# Side-chain changes in a minibinder against LrpC

The starting design is an 85-residue minibinder that rests its second and third helices against a mostly helical patch of LrpC, an HTH-type transcriptional regulator from Alphaproteobacteria. All structures and outcomes here are computed, and none is measured.

Target sequence: MKVLDQTDRDIINVLAADARAPLAEIGKTVGLSGPAVGERLRRLQEAGVIEGFTARIDPEALGYTMEAIVRIKPRSKQMHAVEEMIRLEPRLTACDRVTGEDCFVARLMLVKVSELDEILLPLHERAETHTSIVKSSLIRNRLPDLDPKPNKGRKT

Starting design: GRAERVFRRVEREFLEVRRYYRRLRRLGGEPDPLYEALEYAYRAYRKRYENGEYYNFRLFRELAEIFIKLAREVLRNVRRELRRR

On binder helix 2, Pro33, Leu34, Ala37 and Tyr40 cover target Gln78, His80, Ala81, Met85 and Pro122. Binder Glu36 forms a salt bridge with target Arg126, and binder Arg48 touches target Pro90. On helix 3, Leu63, Ile66 and Leu70 lie across target Glu84, Arg87, Leu88 and Pro90, while binder Glu73 hydrogen-bonds to target His80. Each variant changes the best binder so far, called the incumbent.

## 1. Tyr40Lys

The binder receives Tyr40Lys, and the predicted outcome is a decline in binding. The tyrosine lies against target Met85 and Pro122, whereas the lysine variant cannot be placed reliably. A flexible, charged side chain is probably a poor partner for these nonpolar residues.

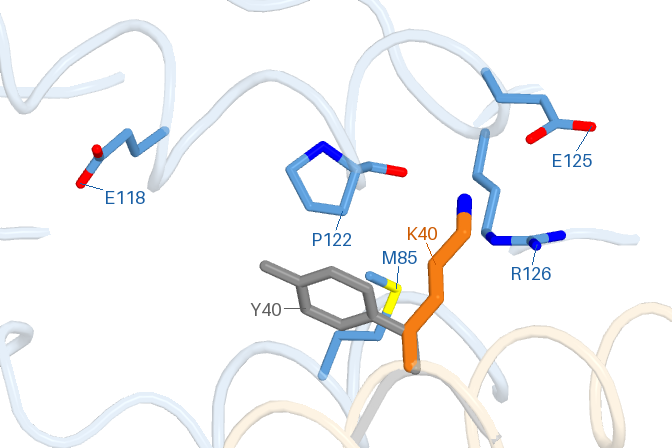
Tyr40Lys laid onto the earlier pose, with the old side chain gray, the new one orange, and target residues including Met85 and Pro122 blue. Each close-up shows one of several predicted models, with close polar atoms joined by dashes; a bond that most other predictions lack is treated as absent in the text.

## 2. Tyr40Trp

Tyr40Trp appears highly beneficial to predicted binding, and this variant becomes the incumbent. Tryptophan meets the same target residues as tyrosine, Met85 and Pro122. Its broader ring system plausibly buries more of their nonpolar surface.

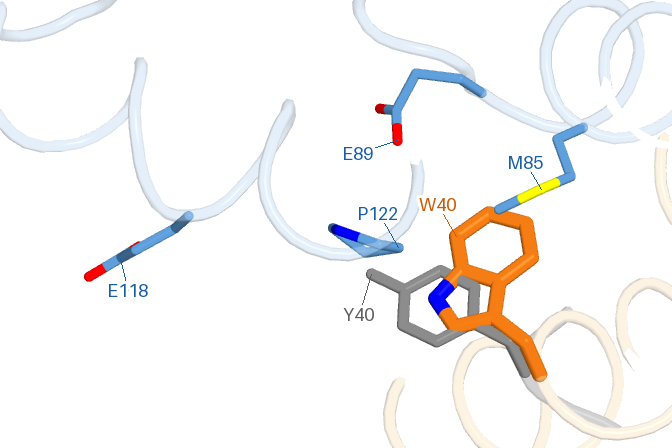
Tyr40Trp with target Met85, Glu89, Glu118 and Pro122.

## 3. Trp40Ile

The complex bearing Trp40Ile is predicted to be far looser than the incumbent's. With the ring that covers target Met85 and Pro122 gone, no dependable binding arrangement emerges. Hydrophobicity alone seems insufficient, since isoleucine is nonpolar but lacks tryptophan's reach and flat face.

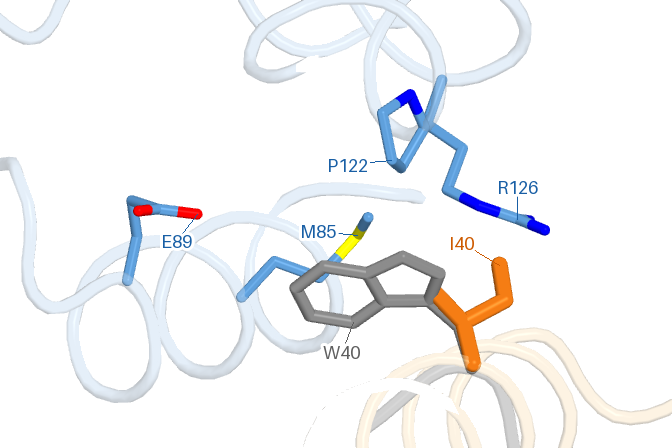
Trp40Ile with target Met85, Glu89, Pro122 and Arg126.

## 4. Ile66Arg

Compared with the incumbent, Ile66Arg produces tighter modelled binding and is carried forward. Arginine keeps the isoleucine's contacts with target Arg87 and Leu88, but brings a positive charge close to that of Arg87. This would ordinarily be unfavorable, so the contacts do not explain the gain.

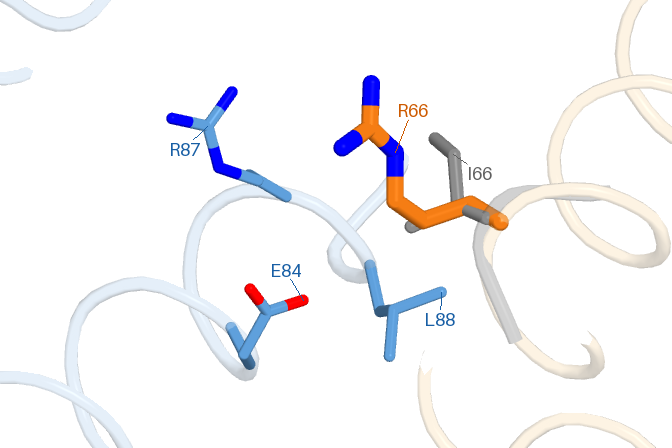
Ile66Arg with target Glu84, Arg87 and Leu88.

## 5. Leu63Phe

For Leu63Phe, the prediction is a much looser binder than the incumbent. Both side chains touch target Leu88 and Pro90, where a helix gives way to a loop. With the partners unchanged, the likely problem is shape, as a rigid ring may fit this space less well than leucine.

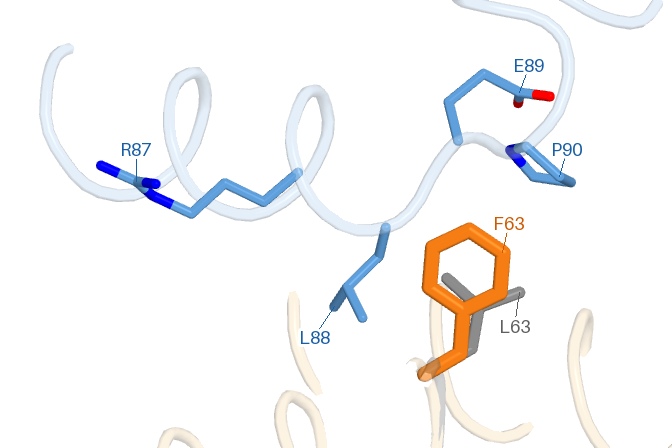
Leu63Phe with target Arg87, Leu88, Glu89 and Pro90.

## 6. Leu59Phe

Modelling suggests that, with Leu59Phe, the binder loses much of its affinity. This helix 3 leucine only grazes target Pro90, while phenylalanine sits firmly against it. The fuller contact does not account for the loss, although the ring may crowd its neighbors.

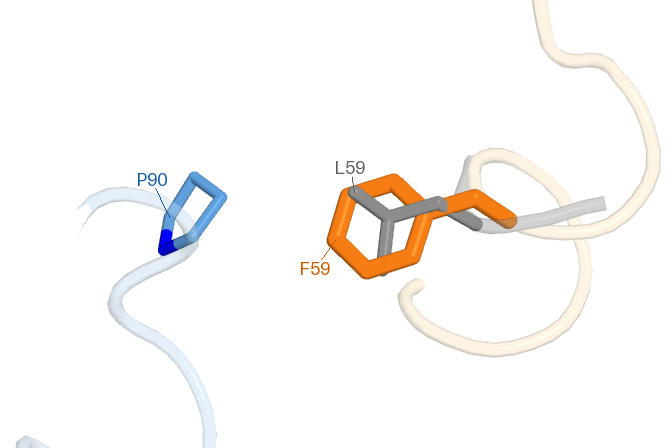
Leu59Phe with target Pro90.

## 7. Glu36Arg

The change Glu36Arg brings a steep decline in computed binding. The salt bridge to target Arg126 gives way to neighboring positive charges, and binder Pro33 loses touch with target Gln78. Trading attraction for repulsion probably unsettles this end of helix 2.

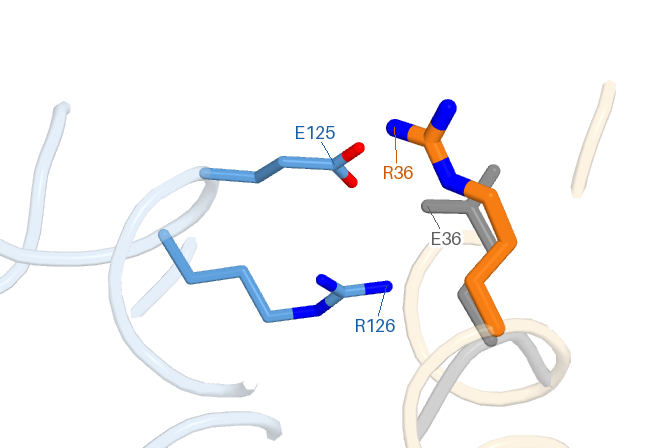
Glu36Arg with target Glu125 and Arg126.

## 8. Leu63Tyr

Leu63Tyr appears strongly detrimental to predicted binding. Leucine spans target Leu88 and Pro90, but tyrosine retains only Pro90. Together with the phenylalanine result, this suggests that the site suits a compact aliphatic side chain better than an aromatic one.

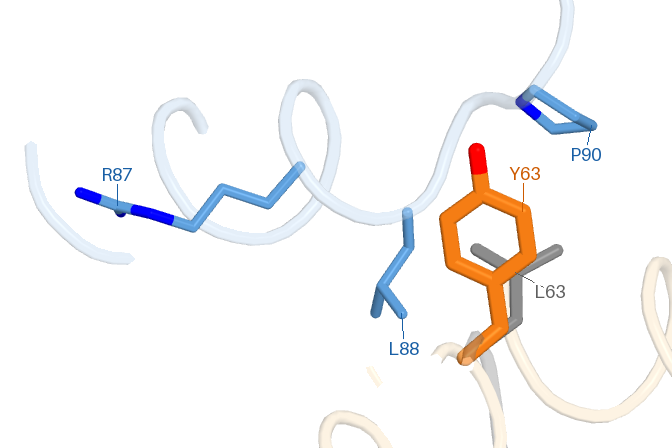
Leu63Tyr with target Arg87, Leu88 and Pro90.

## 9. Tyr55Ser

With Tyr55Ser, the complex is expected to be tighter, and the variant becomes the incumbent. The position lies in a binder loop, where neither residue makes lasting contact with the target. The contacts therefore offer no explanation, though an indirect effect through the loop's conformation is possible.

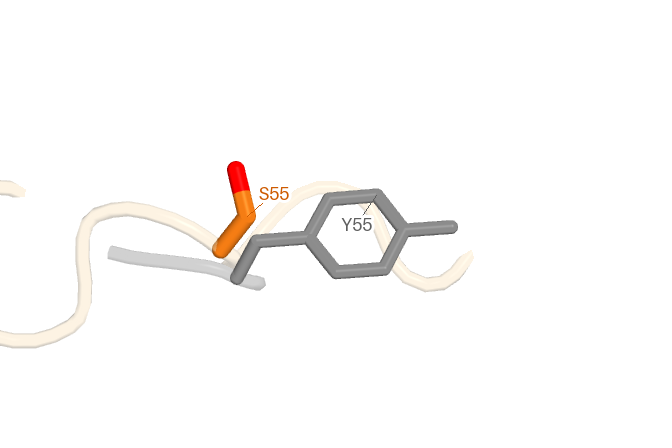
Tyr55Ser, with no target residue near enough to be drawn.

## 10. Ala37Phe

Relative to the incumbent, Ala37Phe produces far looser predicted binding. Alanine nestles against target Ala81 and Met85, whereas phenylalanine meets target Glu84, Met85 and Leu88 in a shifted pose. Binder Glu36 loses its salt bridge, and binder Trp40 leaves target Met85. The ring seems to wedge the binder out of position, at a cost that outweighs separating the negative charges of binder Glu73 and target Glu84.

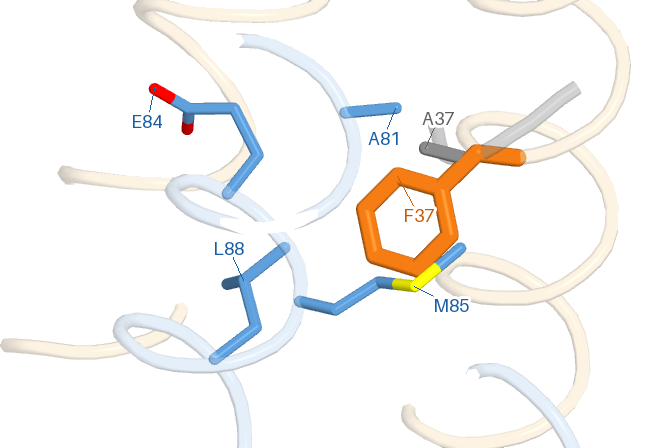
Ala37Phe with target Ala81, Glu84, Met85 and Leu88.

## 11. Leu70Asn

The Leu70Asn variant is predicted to bind far more weakly than the incumbent. Leucine rests against target Glu84, and with asparagine the binder's placement becomes uncertain. Although glutamate ends in a charge, its stem is nonpolar and may be better covered by a hydrocarbon than by a short amide.

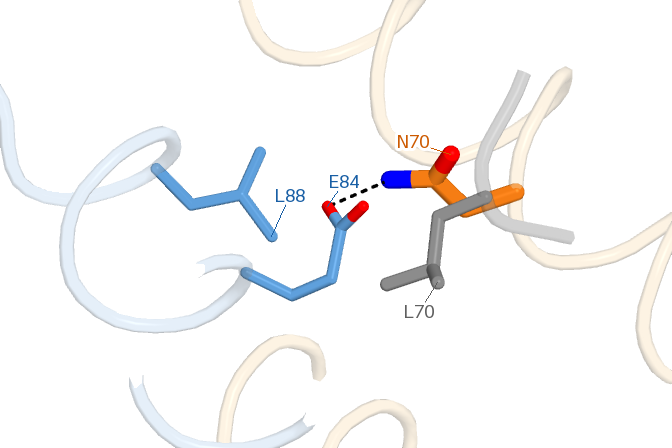
Leu70Asn with target Glu84 and Leu88.

## 12. Trp40His

Modelling indicates that the binder loses affinity upon Trp40His. Histidine keeps the contact with target Pro122 but gives up Met85, and binder Ala37 parts from target Ala81. The smaller, more polar ring apparently cannot span the patch that tryptophan covers.

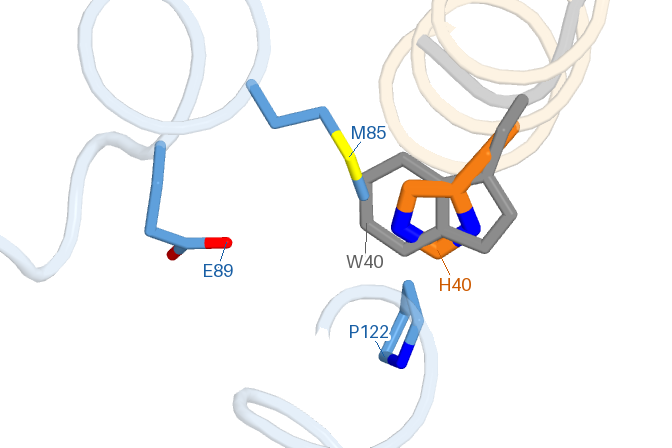
Trp40His with target Met85, Glu89 and Pro122.

## 13. Ala37Gln

Ala37Gln is introduced, and the predicted result is a large decline in binding. The alanine's fit against target Ala81 and Met85 gives way to a complex with no well-defined arrangement. Since both flexible glutamine and rigid phenylalanine fare badly here, limited space is the likeliest cause.

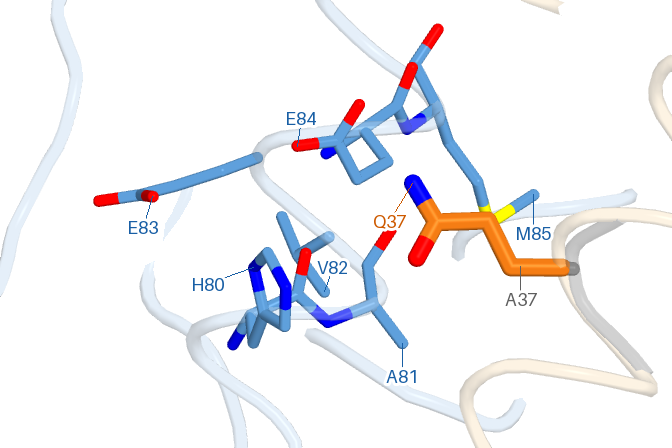
Ala37Gln laid onto the earlier pose, with target residues His80 through Met85.

## 14. Ala44Leu

Ala44Leu appears beneficial to modelled binding and is kept. Alanine at this helix 2 position has no consistent target partner, but leucine reaches target Pro90. Binder Trp40 also gains contacts with target Leu88 and Glu89, suggesting that leucine both fills a gap and helps seat the ring one turn away.

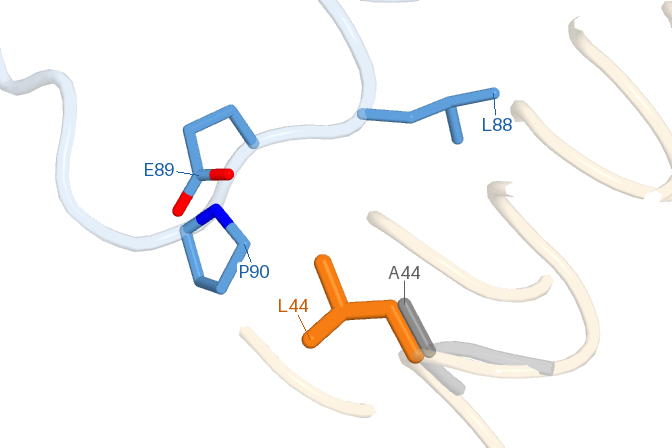
Ala44Leu with target Leu88, Glu89 and Pro90.

## 15. Leu44Phe

The complex carrying Leu44Phe is computed to be much looser than the incumbent's. Position 44 loses target Pro90, which binder Leu59 now touches, and binder Trp40 loses target Met85, Leu88 and Glu89. The ring probably cannot occupy the leucine's space without disturbing the neighboring tryptophan.

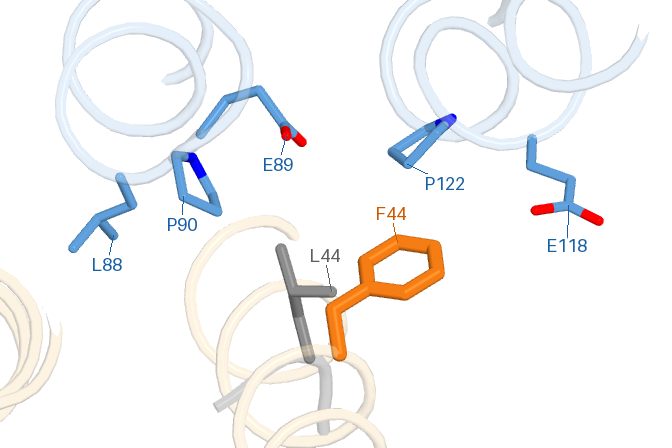
Leu44Phe with target Leu88, Glu89, Pro90, Glu118 and Pro122.

## 16. Leu70Ile

Leu70Ile produces roughly equivalent predicted binding, so the incumbent stays. Isoleucine preserves the contact with target Glu84, and binder Glu73 no longer sits close to that residue's negative charge, with no evident benefit. The position seems to need nonpolar character more than a particular branching pattern.

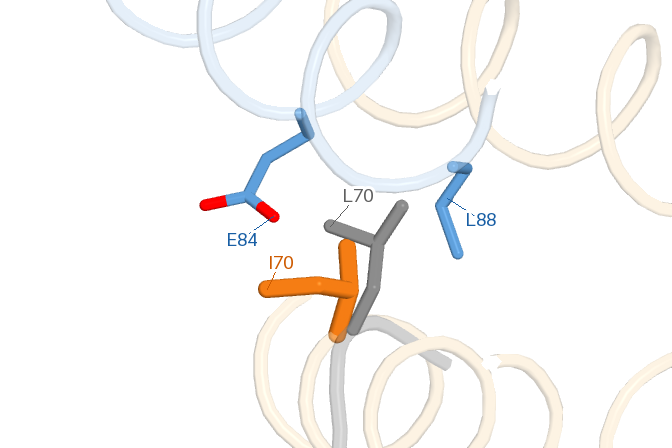
Leu70Ile with target Glu84 and Leu88.

## The resulting design and what the target favors

The best design carries Tyr40Trp+Ala44Leu+Tyr55Ser+Ile66Arg. It is predicted to bind far better than the starting design, and its interface is modelled with confidence.

Final design: GRAERVFRRVEREFLEVRRYYRRLRRLGGEPDPLYEALEWAYRLYRKRYENGEYSNFRLFRELAERFIKLAREVLRNVRRELRRR

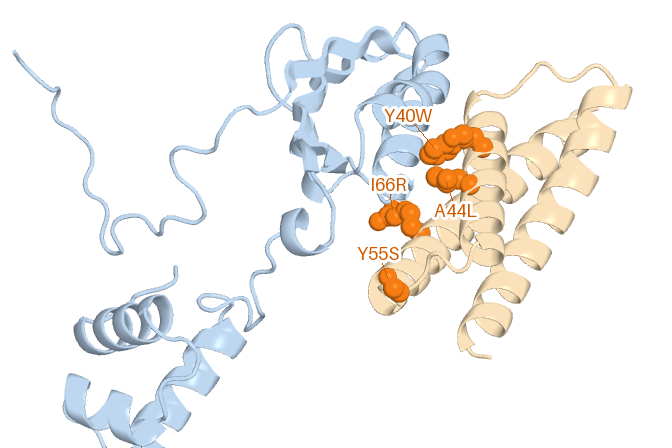
The whole final complex, with the target pale blue, the binder pale orange and the side chains that differ from the start as orange spheres.

The predictions favor a closely fitted nonpolar face over target Met85, Leu88, Pro90 and Pro122. On the binder, this means a broad aromatic ring at position 40, where tryptophan is the best of those tried, and a small alanine at 37. Leucine is preferred at 44 and 63, and either leucine or isoleucine serves at 70. At the edge, glutamate at binder position 36 complements target Arg126. Binder Arg66 and Ser55 are also favored, for reasons the contacts leave open.

The same predictions argue against enlarging binder position 37, placing aromatic rings at 44, 59 or 63, shrinking the side chain at 40, putting a short polar residue at 70, or presenting a positive charge to target Arg126.